# A minibinder for a Tyr recombinase domain-containing protein

Target, a Tyr recombinase domain-containing protein: MKQYKEKARERYITDAEYTALYSVSPAIVKMAMELAYLCCARQADVLSLTRSQLMENGIFIRQGKTGKQQIKAWTKRLEDAVKISGTLVTDPGIASMYVICQATGHKYTRDGFNSRWKKAKDIAKDTFPELDFNFTFHDLKAKGISDLDGTLAEKQMISGHRNITQTARYDRKIEVVPVVGGQNTQ

Starting binder: MKQIILTPEEIKQFEEYDKQFEFSNEMAEKYLEKGDIEKAERYMGYARKYMKLMEELFKPYLENQ

The two are predicted to dock like this:
Amino acid sequence: MKQYKEKARERYITDAEYTALYSVSPAIVKMAMELAYLCCARQADVLSLTRSQLMENGIFIRQGKTGKQQIKAWTKRLEDAVKISGTLVTDPGIASMYVICQATGHKYTRDGFNSRWKKAKDIAKDTFPELDFNFTFHDLKAKGISDLDGTLAEKQMISGHRNITQTARYDRKIEVVPVVGGQNTQ
Amino acid sequence: MKQIILTPEEIKQFEEYDKQFEFSNEMAEKYLEKGDIEKAERYMGYARKYMKLMEELFKPYLENQ
Repeated sequence: MKQYKEKARERYITDAEYTALYSVSPAIVKMAMELAYLCCARQADVLSLTRSQLMENGIFIRQGKTGKQQIKAWTKRLEDAVKISGTLVTDPGIASMYVICQATGHKYTRDGFNSRWKKAKDIAKDTFPELDFNFTFHDLKAKGISDLDGTLAEKQMISGHRNITQTARYDRKIEVVPVVGGQNTQ
Repeated sequence: MKQIILTPEEIKQFEEYDKQFEFSNEMAEKYLEKGDIEKAERYMGYARKYMKLMEELFKPYLENQ
């Protein structure tokens, strides 16, 4: 039997599956799903997002270890996802710097988040037995890329899939890019 | 899609602000782990300040469509 679990190919998450899982997810899982999907962002970048990255024009995101910076332009849906952050800490004596944080104000570790992700999927399986939840959190970024409008080149640019091994030049670009659903604004 | 293409001098300024932004977030996290809320909030404020300064560098490019 081949060992495909660690190298599983991206699986498209249907809107029905997304909506069903979202509906039973706790606040921090709802937020992570929306941020990963709308911004076409990796889990690590979503969990490390700080409140200081929220700009007037969008969310300032650094893509992975390449360091490519992008501004993910606001939509109402993206604003609503971020607004959930205000419900996470109710004690005014607790400071939080992360958009997605524990009630203590601390960041979620990958394992702590993954435990809550798995629990949400288990509840979704029980609640919607007609649907298949055999996808991973990674597949949310792929759904976002698939649902973007535009050419393959435009999607690759928005997703941040580029090699930045450029020669030493001052040619750095910061792009204001649409989120899923924001591409035909004007 | 908009592009922000900074001049060489603006790149230097952006890199300095980004460095201070990253440092401020590192210190905020450090003091949160220590339970020093006053210092943590101070550095969170610095991080927000440097992000605002970076935002000001971007502003002319975002207004000139």

All structures and outcomes described here were computed rather than measured.

## The helices facing target Phe60 and Met97

In silico, the Ile11→Thr, Glu29→Gln, Met51→Tyr variant's affinity declined sharply relative to the starting design. Binder Ile11 had grazed target Arg172, Glu29 had hydrogen-bonded to target Tyr98, and Met51 had rested against target Met55 and Phe60. The variant could not be placed reliably, leaving no new contacts to inspect. A rigid ring may have fitted poorly where flexible methionine sat.

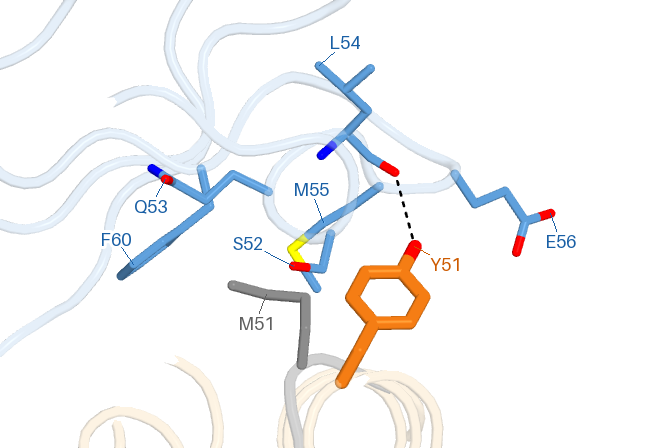
Binder Met51→Tyr near target Met55 and Phe60, with the old side chain gray, the new one orange and target residues blue. Dashes in these pictures mark polar contacts in a single prediction; the description keeps to bonds found in a majority of the models.

Carrying Phe21→Asn, Glu29→Asp, Glu41→Lys and Asn64→Arg, the binder formed a weaker predicted interaction than the running best. Asn21 traded aromatic packing for hydrogen bonds to target Ser52 and Arg62, Lys41 still touched target Ala95, and position 64 had no lasting contact. The shorter Asp29 kept its bond to target Tyr98 and met target Met97, which binder Ala28 and Leu32 lost, a possible source of the decline.

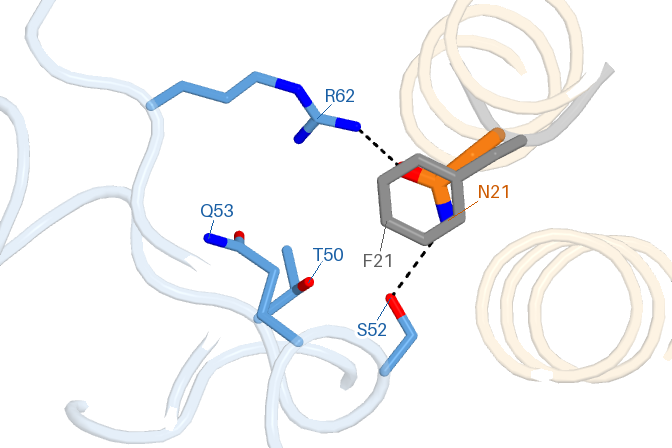
Binder Phe21→Asn beside target Ser52, Gln53 and Arg62.

Basically, Phe14→Tyr, Met44→Gln, Ala47→Ser and Lys52→Asp pushed predicted binding downward. Tyr14 kept target Ile174 but lost target Phe60, and Gln44 set a polar side chain against target Met97. Ser47 gained a hydrogen bond to target Ser52, while binder position 52 stayed unengaged. Poorer hydrophobic packing may have outweighed the new bond.

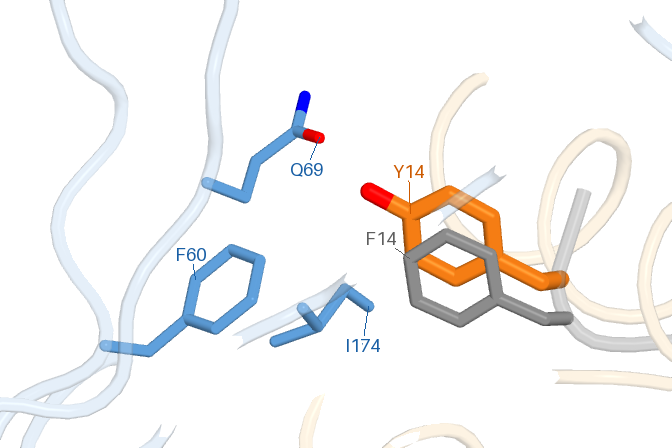
Binder Phe14→Tyr among target Phe60, Gln69 and Ile174.

The way I saw it, Glu15→Leu, Met44→Phe and Met51→Phe were a large loss for predicted binding. No trustworthy bound arrangement emerged. Leucine could not reproduce Glu15's salt bridge with target Arg172, and stiff rings replaced the methionines lying on target Met97, Met55 and Phe60. An aromatic at binder position 51 was again suspect, though never tested alone.

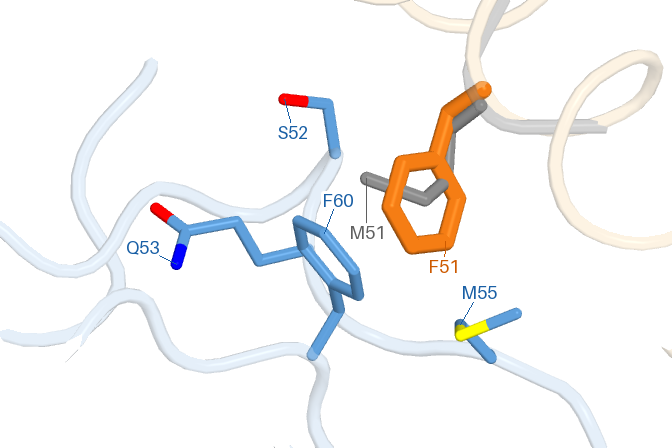
Binder Met51→Phe, overlaid on the earlier design's pose, near target Met55 and Phe60.

## Along the second helix

In the Glu55→Asn variant, the modelled interaction with the target was weakened. Binder Glu55 had sat near the like charge of target Glu56, but had also hydrogen-bonded to that residue's backbone. Asparagine kept the packing against target Met55 and lost the bond. The longer side chain's reach apparently mattered more than relief from repulsion.

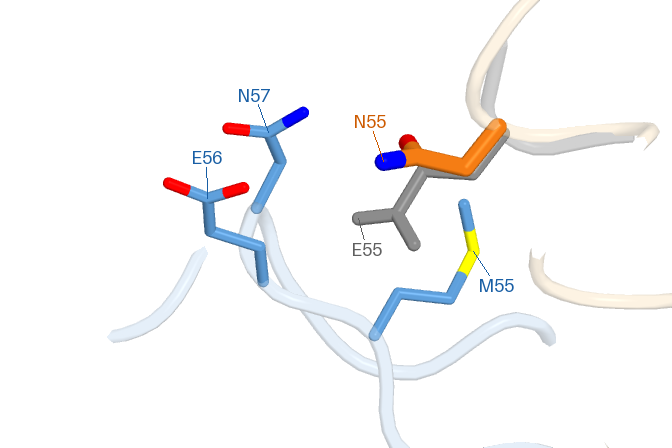
Binder Glu55→Asn beside target Met55, Glu56 and Asn57.

In silico, the Lys52→Ala variant's affinity was on par with the running best. Neither side chain held a lasting target contact, which probably explained the tolerance. The starting design remained the running best.

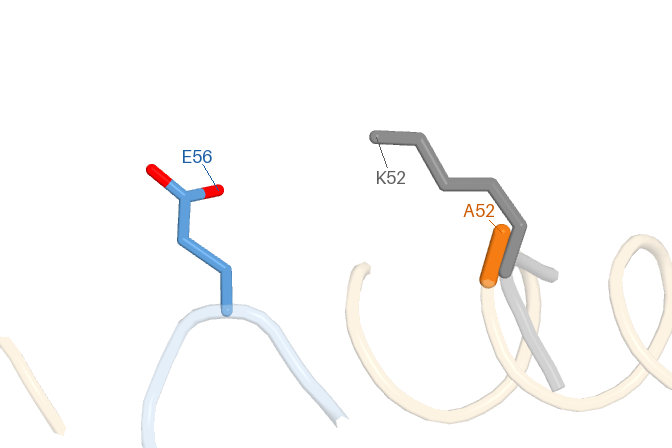
Binder Lys52→Ala with target Glu56.

Carrying Ala40→Gln, the binder formed a stronger predicted interaction and became the running best. Alanine had made no stable contact, whereas glutamine's longer, amide-tipped side chain hydrogen-bonded to the backbone of target Ala95, the likeliest source of the gain. Binder Leu32 also reached target Gly105 and His106. Binder Asn25 bonded to target Ser52, but had done so in the previous two variants without an overall benefit.

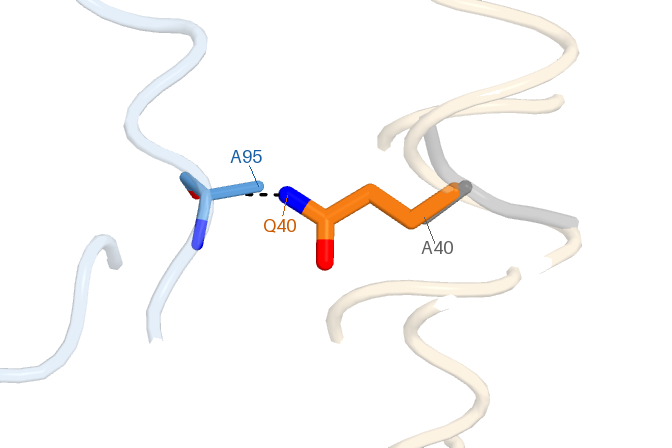
Binder Ala40→Gln beside target Ala95.

## The strand, the Arg62 patch and the periphery

Basically, Gln3→Glu, Phe21→Asn, Glu22→Leu and Glu41→Lys pushed predicted binding upward, and all were kept. On the binder's strand, Glu3 turned glancing contacts into a salt bridge with target Lys173, despite nearby target Glu175. Asn21 hydrogen-bonded to target Ser52 and Arg62, while Leu22 gave up a salt bridge but still leaned on that arginine. Lys41 stayed on target Ala95. Asn21 and Lys41 had also appeared in a losing variant, showing why a group's outcome cannot be assigned to each member.

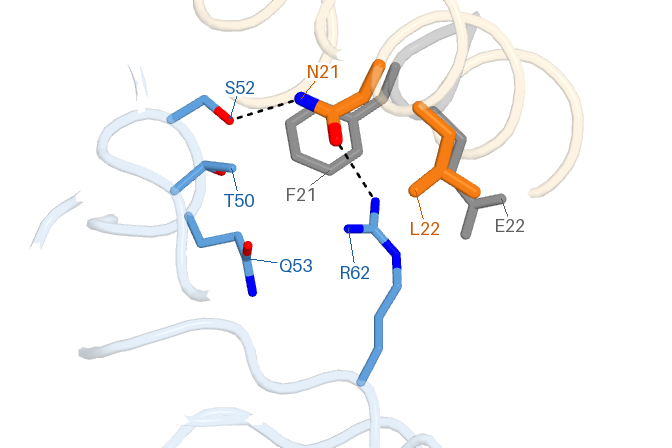
Binder Phe21→Asn and Glu22→Leu near target Ser52, Gln53 and Arg62.

As I read it, Thr7→Asn, Lys49→His and Tyr61→His were a gain for predicted binding, and they joined the running best. None of these positions, in the binder's loop and second helix, steadily touched the target before or after. Binder Met54 took over from Met51 against target Met55, and binder Leu62 left target Asn57. The contacts did not explain the improvement.

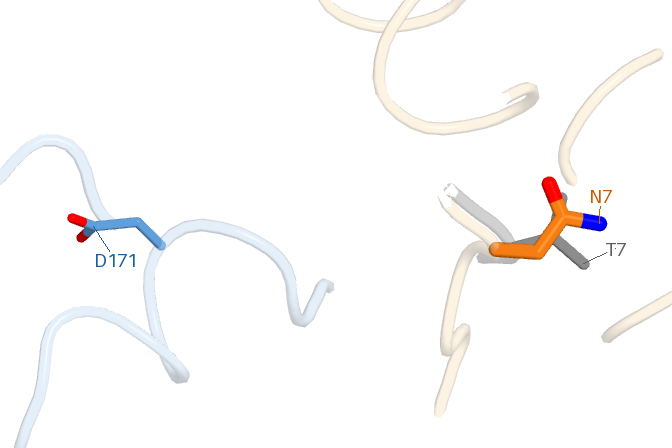
Binder Thr7→Asn with target Asp171.

## The target loop around Met97

In the Ala28→Tyr variant, the computed interaction was weakened. Alanine, on the first helix, had only brushed target Met97. Tyrosine packed against target Ser96 and Met97 and hydrogen-bonded to the loop's backbone. However, binder Asn25 lost target Thr50 and Ser52, and binder Leu32 lost target Met97. The large ring seemed to win contacts at its neighbours' expense.

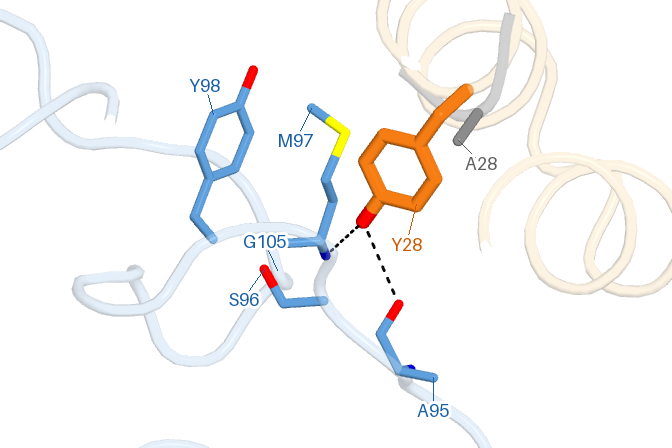
Binder Ala28→Tyr beside target Ala95, Ser96 and Met97.

In silico, affinity fell far below the running best with Ile11→Leu, Glu29→Asp and Ile37→Leu. Leu11 lost target Arg172, and Leu37 merely grazed target Gly93, where isoleucine had packed against both Gly93 and Ile94. Branching may therefore have mattered even at equal size. Asp29 still bonded to target Tyr98, but, as in the earlier aspartate variant, it touched target Met97 while binder Leu32 lost that contact.

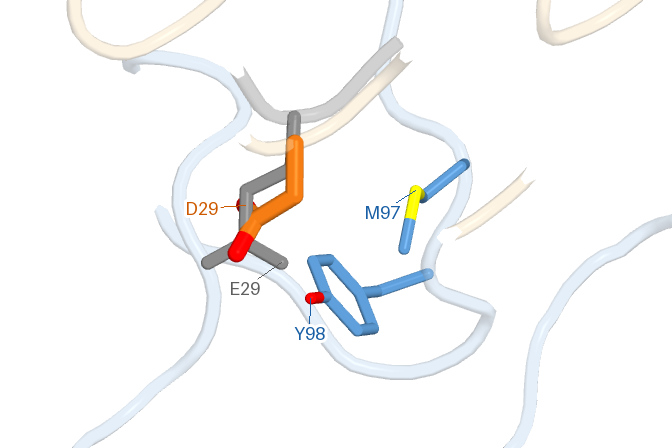
Binder Glu29→Asp beside target Met97 and Tyr98.

## The hydrophobic patch and its charged rim

Carrying Asp18→Met, Leu22→Tyr and Phe58→Trp, the binder formed a much weaker predicted interaction than the running best. Met18 lay against target Phe60 instead of pairing with target Arg62, which also lost binder Asn21's hydrogen bond and the packing from position 22. Trp58 kept phenylalanine's partners, although binder Met54 lost target Met55 and Phe60. Either the abandoned arginine or crowding by tryptophan could have contributed.

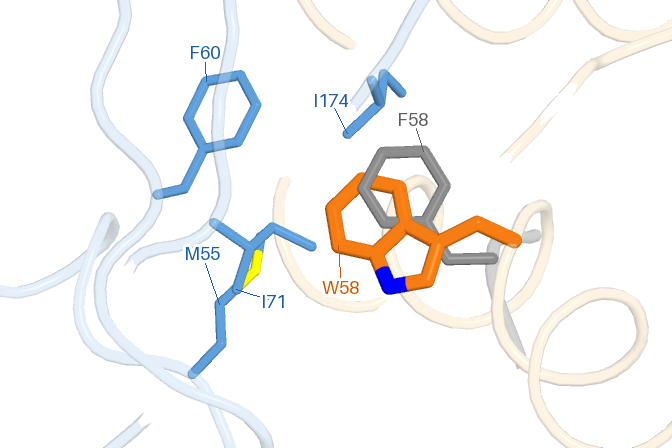
Binder Phe58→Trp among target Met55, Phe60, Ile71 and Ile174.

Basically, Glu15→Gln, Gln40→Glu, Glu55→Phe and Phe58→Met pushed predicted binding steeply downward. Neutral Gln15 lost the salt bridge to target Arg172. Glu40 lost the bond to target Ala95's backbone, perhaps because a carboxylate cannot donate hydrogen as an amide does. Phe55 offered packing without the bond to target Glu56, and Met58 no longer reached target Phe60.

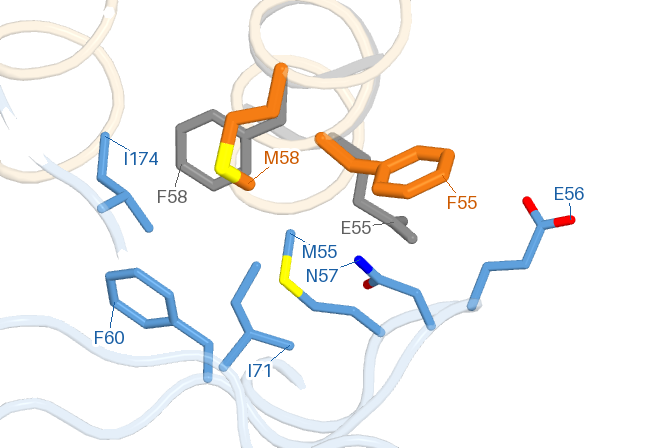
Binder Phe58→Met and Glu55→Phe near target Met55, Glu56, Phe60 and Ile174.

To my eye, Lys2→Glu, Leu6→Tyr and Asp18→Lys were a heavy loss for predicted binding. Glu2 lost the strand's backbone pairing with target Val176, although Tyr6 settled against target Ile174. Lys18 hydrogen-bonded to target Gln69 but put a positive charge where aspartate had complemented target Arg62. Binder Asn21 also let go of that arginine. Both the strand and the charge reversal were plausible culprits.

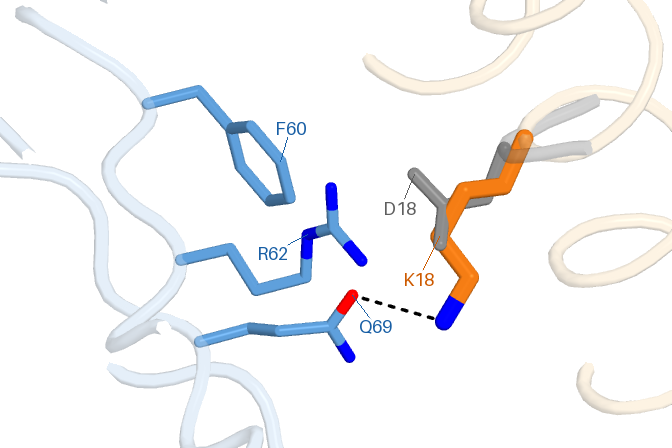
Binder Asp18→Lys near target Phe60, Arg62 and Gln69.

In the Met1→Glu, Glu15→Tyr, Asn21→Ser, Met44→Tyr variant, the predicted interaction was greatly weakened. A charge replaced the methionine lying on target Met157, Ile158 and Val177, and target Arg172 lost its acidic partner. Serine shortened the side chain bridging target Ser52 and Arg62, while tyrosine enlarged the one against target Ala95 to Met97. With no dependable model of the complex, the cause stayed unresolved.

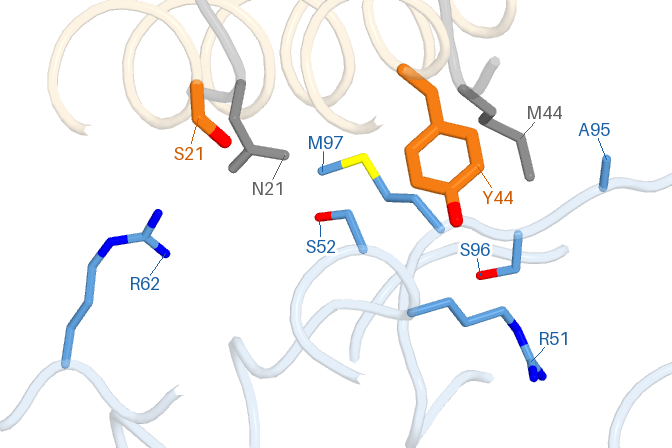
Binder Met44→Tyr and Asn21→Ser with target Ser52, Arg62, Ala95 and Met97.

In silico, the Phe14→Leu variant's affinity declined relative to the running best. From the first helix, phenylalanine had spanned target Phe60, Gln69 and Ile174, whereas leucine only skimmed Gln69. This lone replacement suggested that the site needed the ring's reach and flat surface as well as its hydrophobicity.

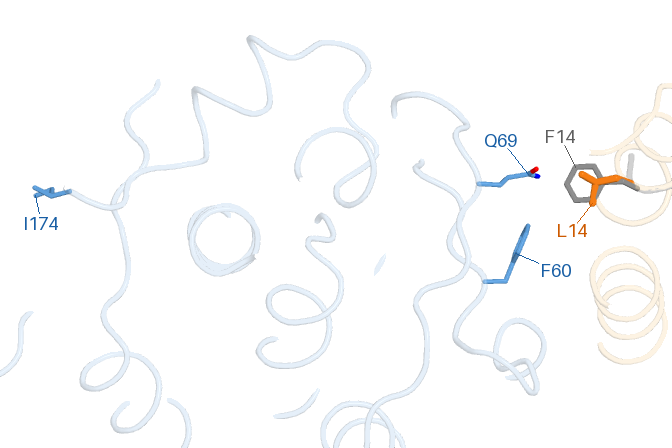
Binder Phe14→Leu among target Phe60, Gln69 and Ile174.

## What the target wants from a binder

The best design overall carried Gln3→Glu, Thr7→Asn, Phe21→Asn, Glu22→Leu, Ala40→Gln, Glu41→Lys, Lys49→His and Tyr61→His. Its predicted binding was far better than the starting design's, and its interface was modelled with confidence.

Final binder: MKEIILNPEEIKQFEEYDKQNLFSNEMAEKYLEKGDIEKQKRYMGYARHYMKLMEELFKPHLENQ

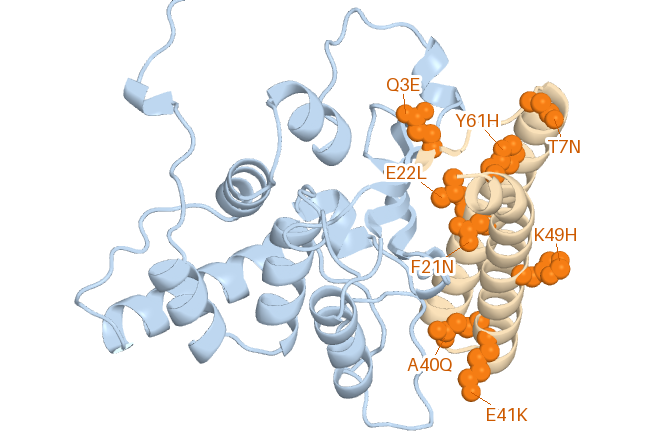
The final complex, with the target pale blue, the binder pale orange and side chains differing from the start as orange spheres.

The predictions favored binder Phe14 and Phe58 on the hydrophobic patch around target Phe60 and Ile174, supported by flexible Met51 and Met54. Alongside, the binder's strand paired through residues 2 and 4 with target Val176 and Ile174, while Met1 added nonpolar packing. Acids at binder positions 3, 15 and 18 complemented target Lys173, Arg172 and Arg62, respectively. Binder Asn21 and Asn25 bonded to target Ser52, and binder Glu55 reached the backbone of target Glu56.

At the target's Met97 loop, the predictions favored a long amide at binder position 40, a small residue at 28, glutamate at 29, and nonpolar packing from Leu32, Ile37 and Met44.

The clearest things to avoid, each tested alone, were leucine at binder position 14, tyrosine at 28 and asparagine at 55. Less directly, grouped replacements argued against aromatics at 44 and 51, removing the acids at 15 and 18, and disturbing the strand pairing.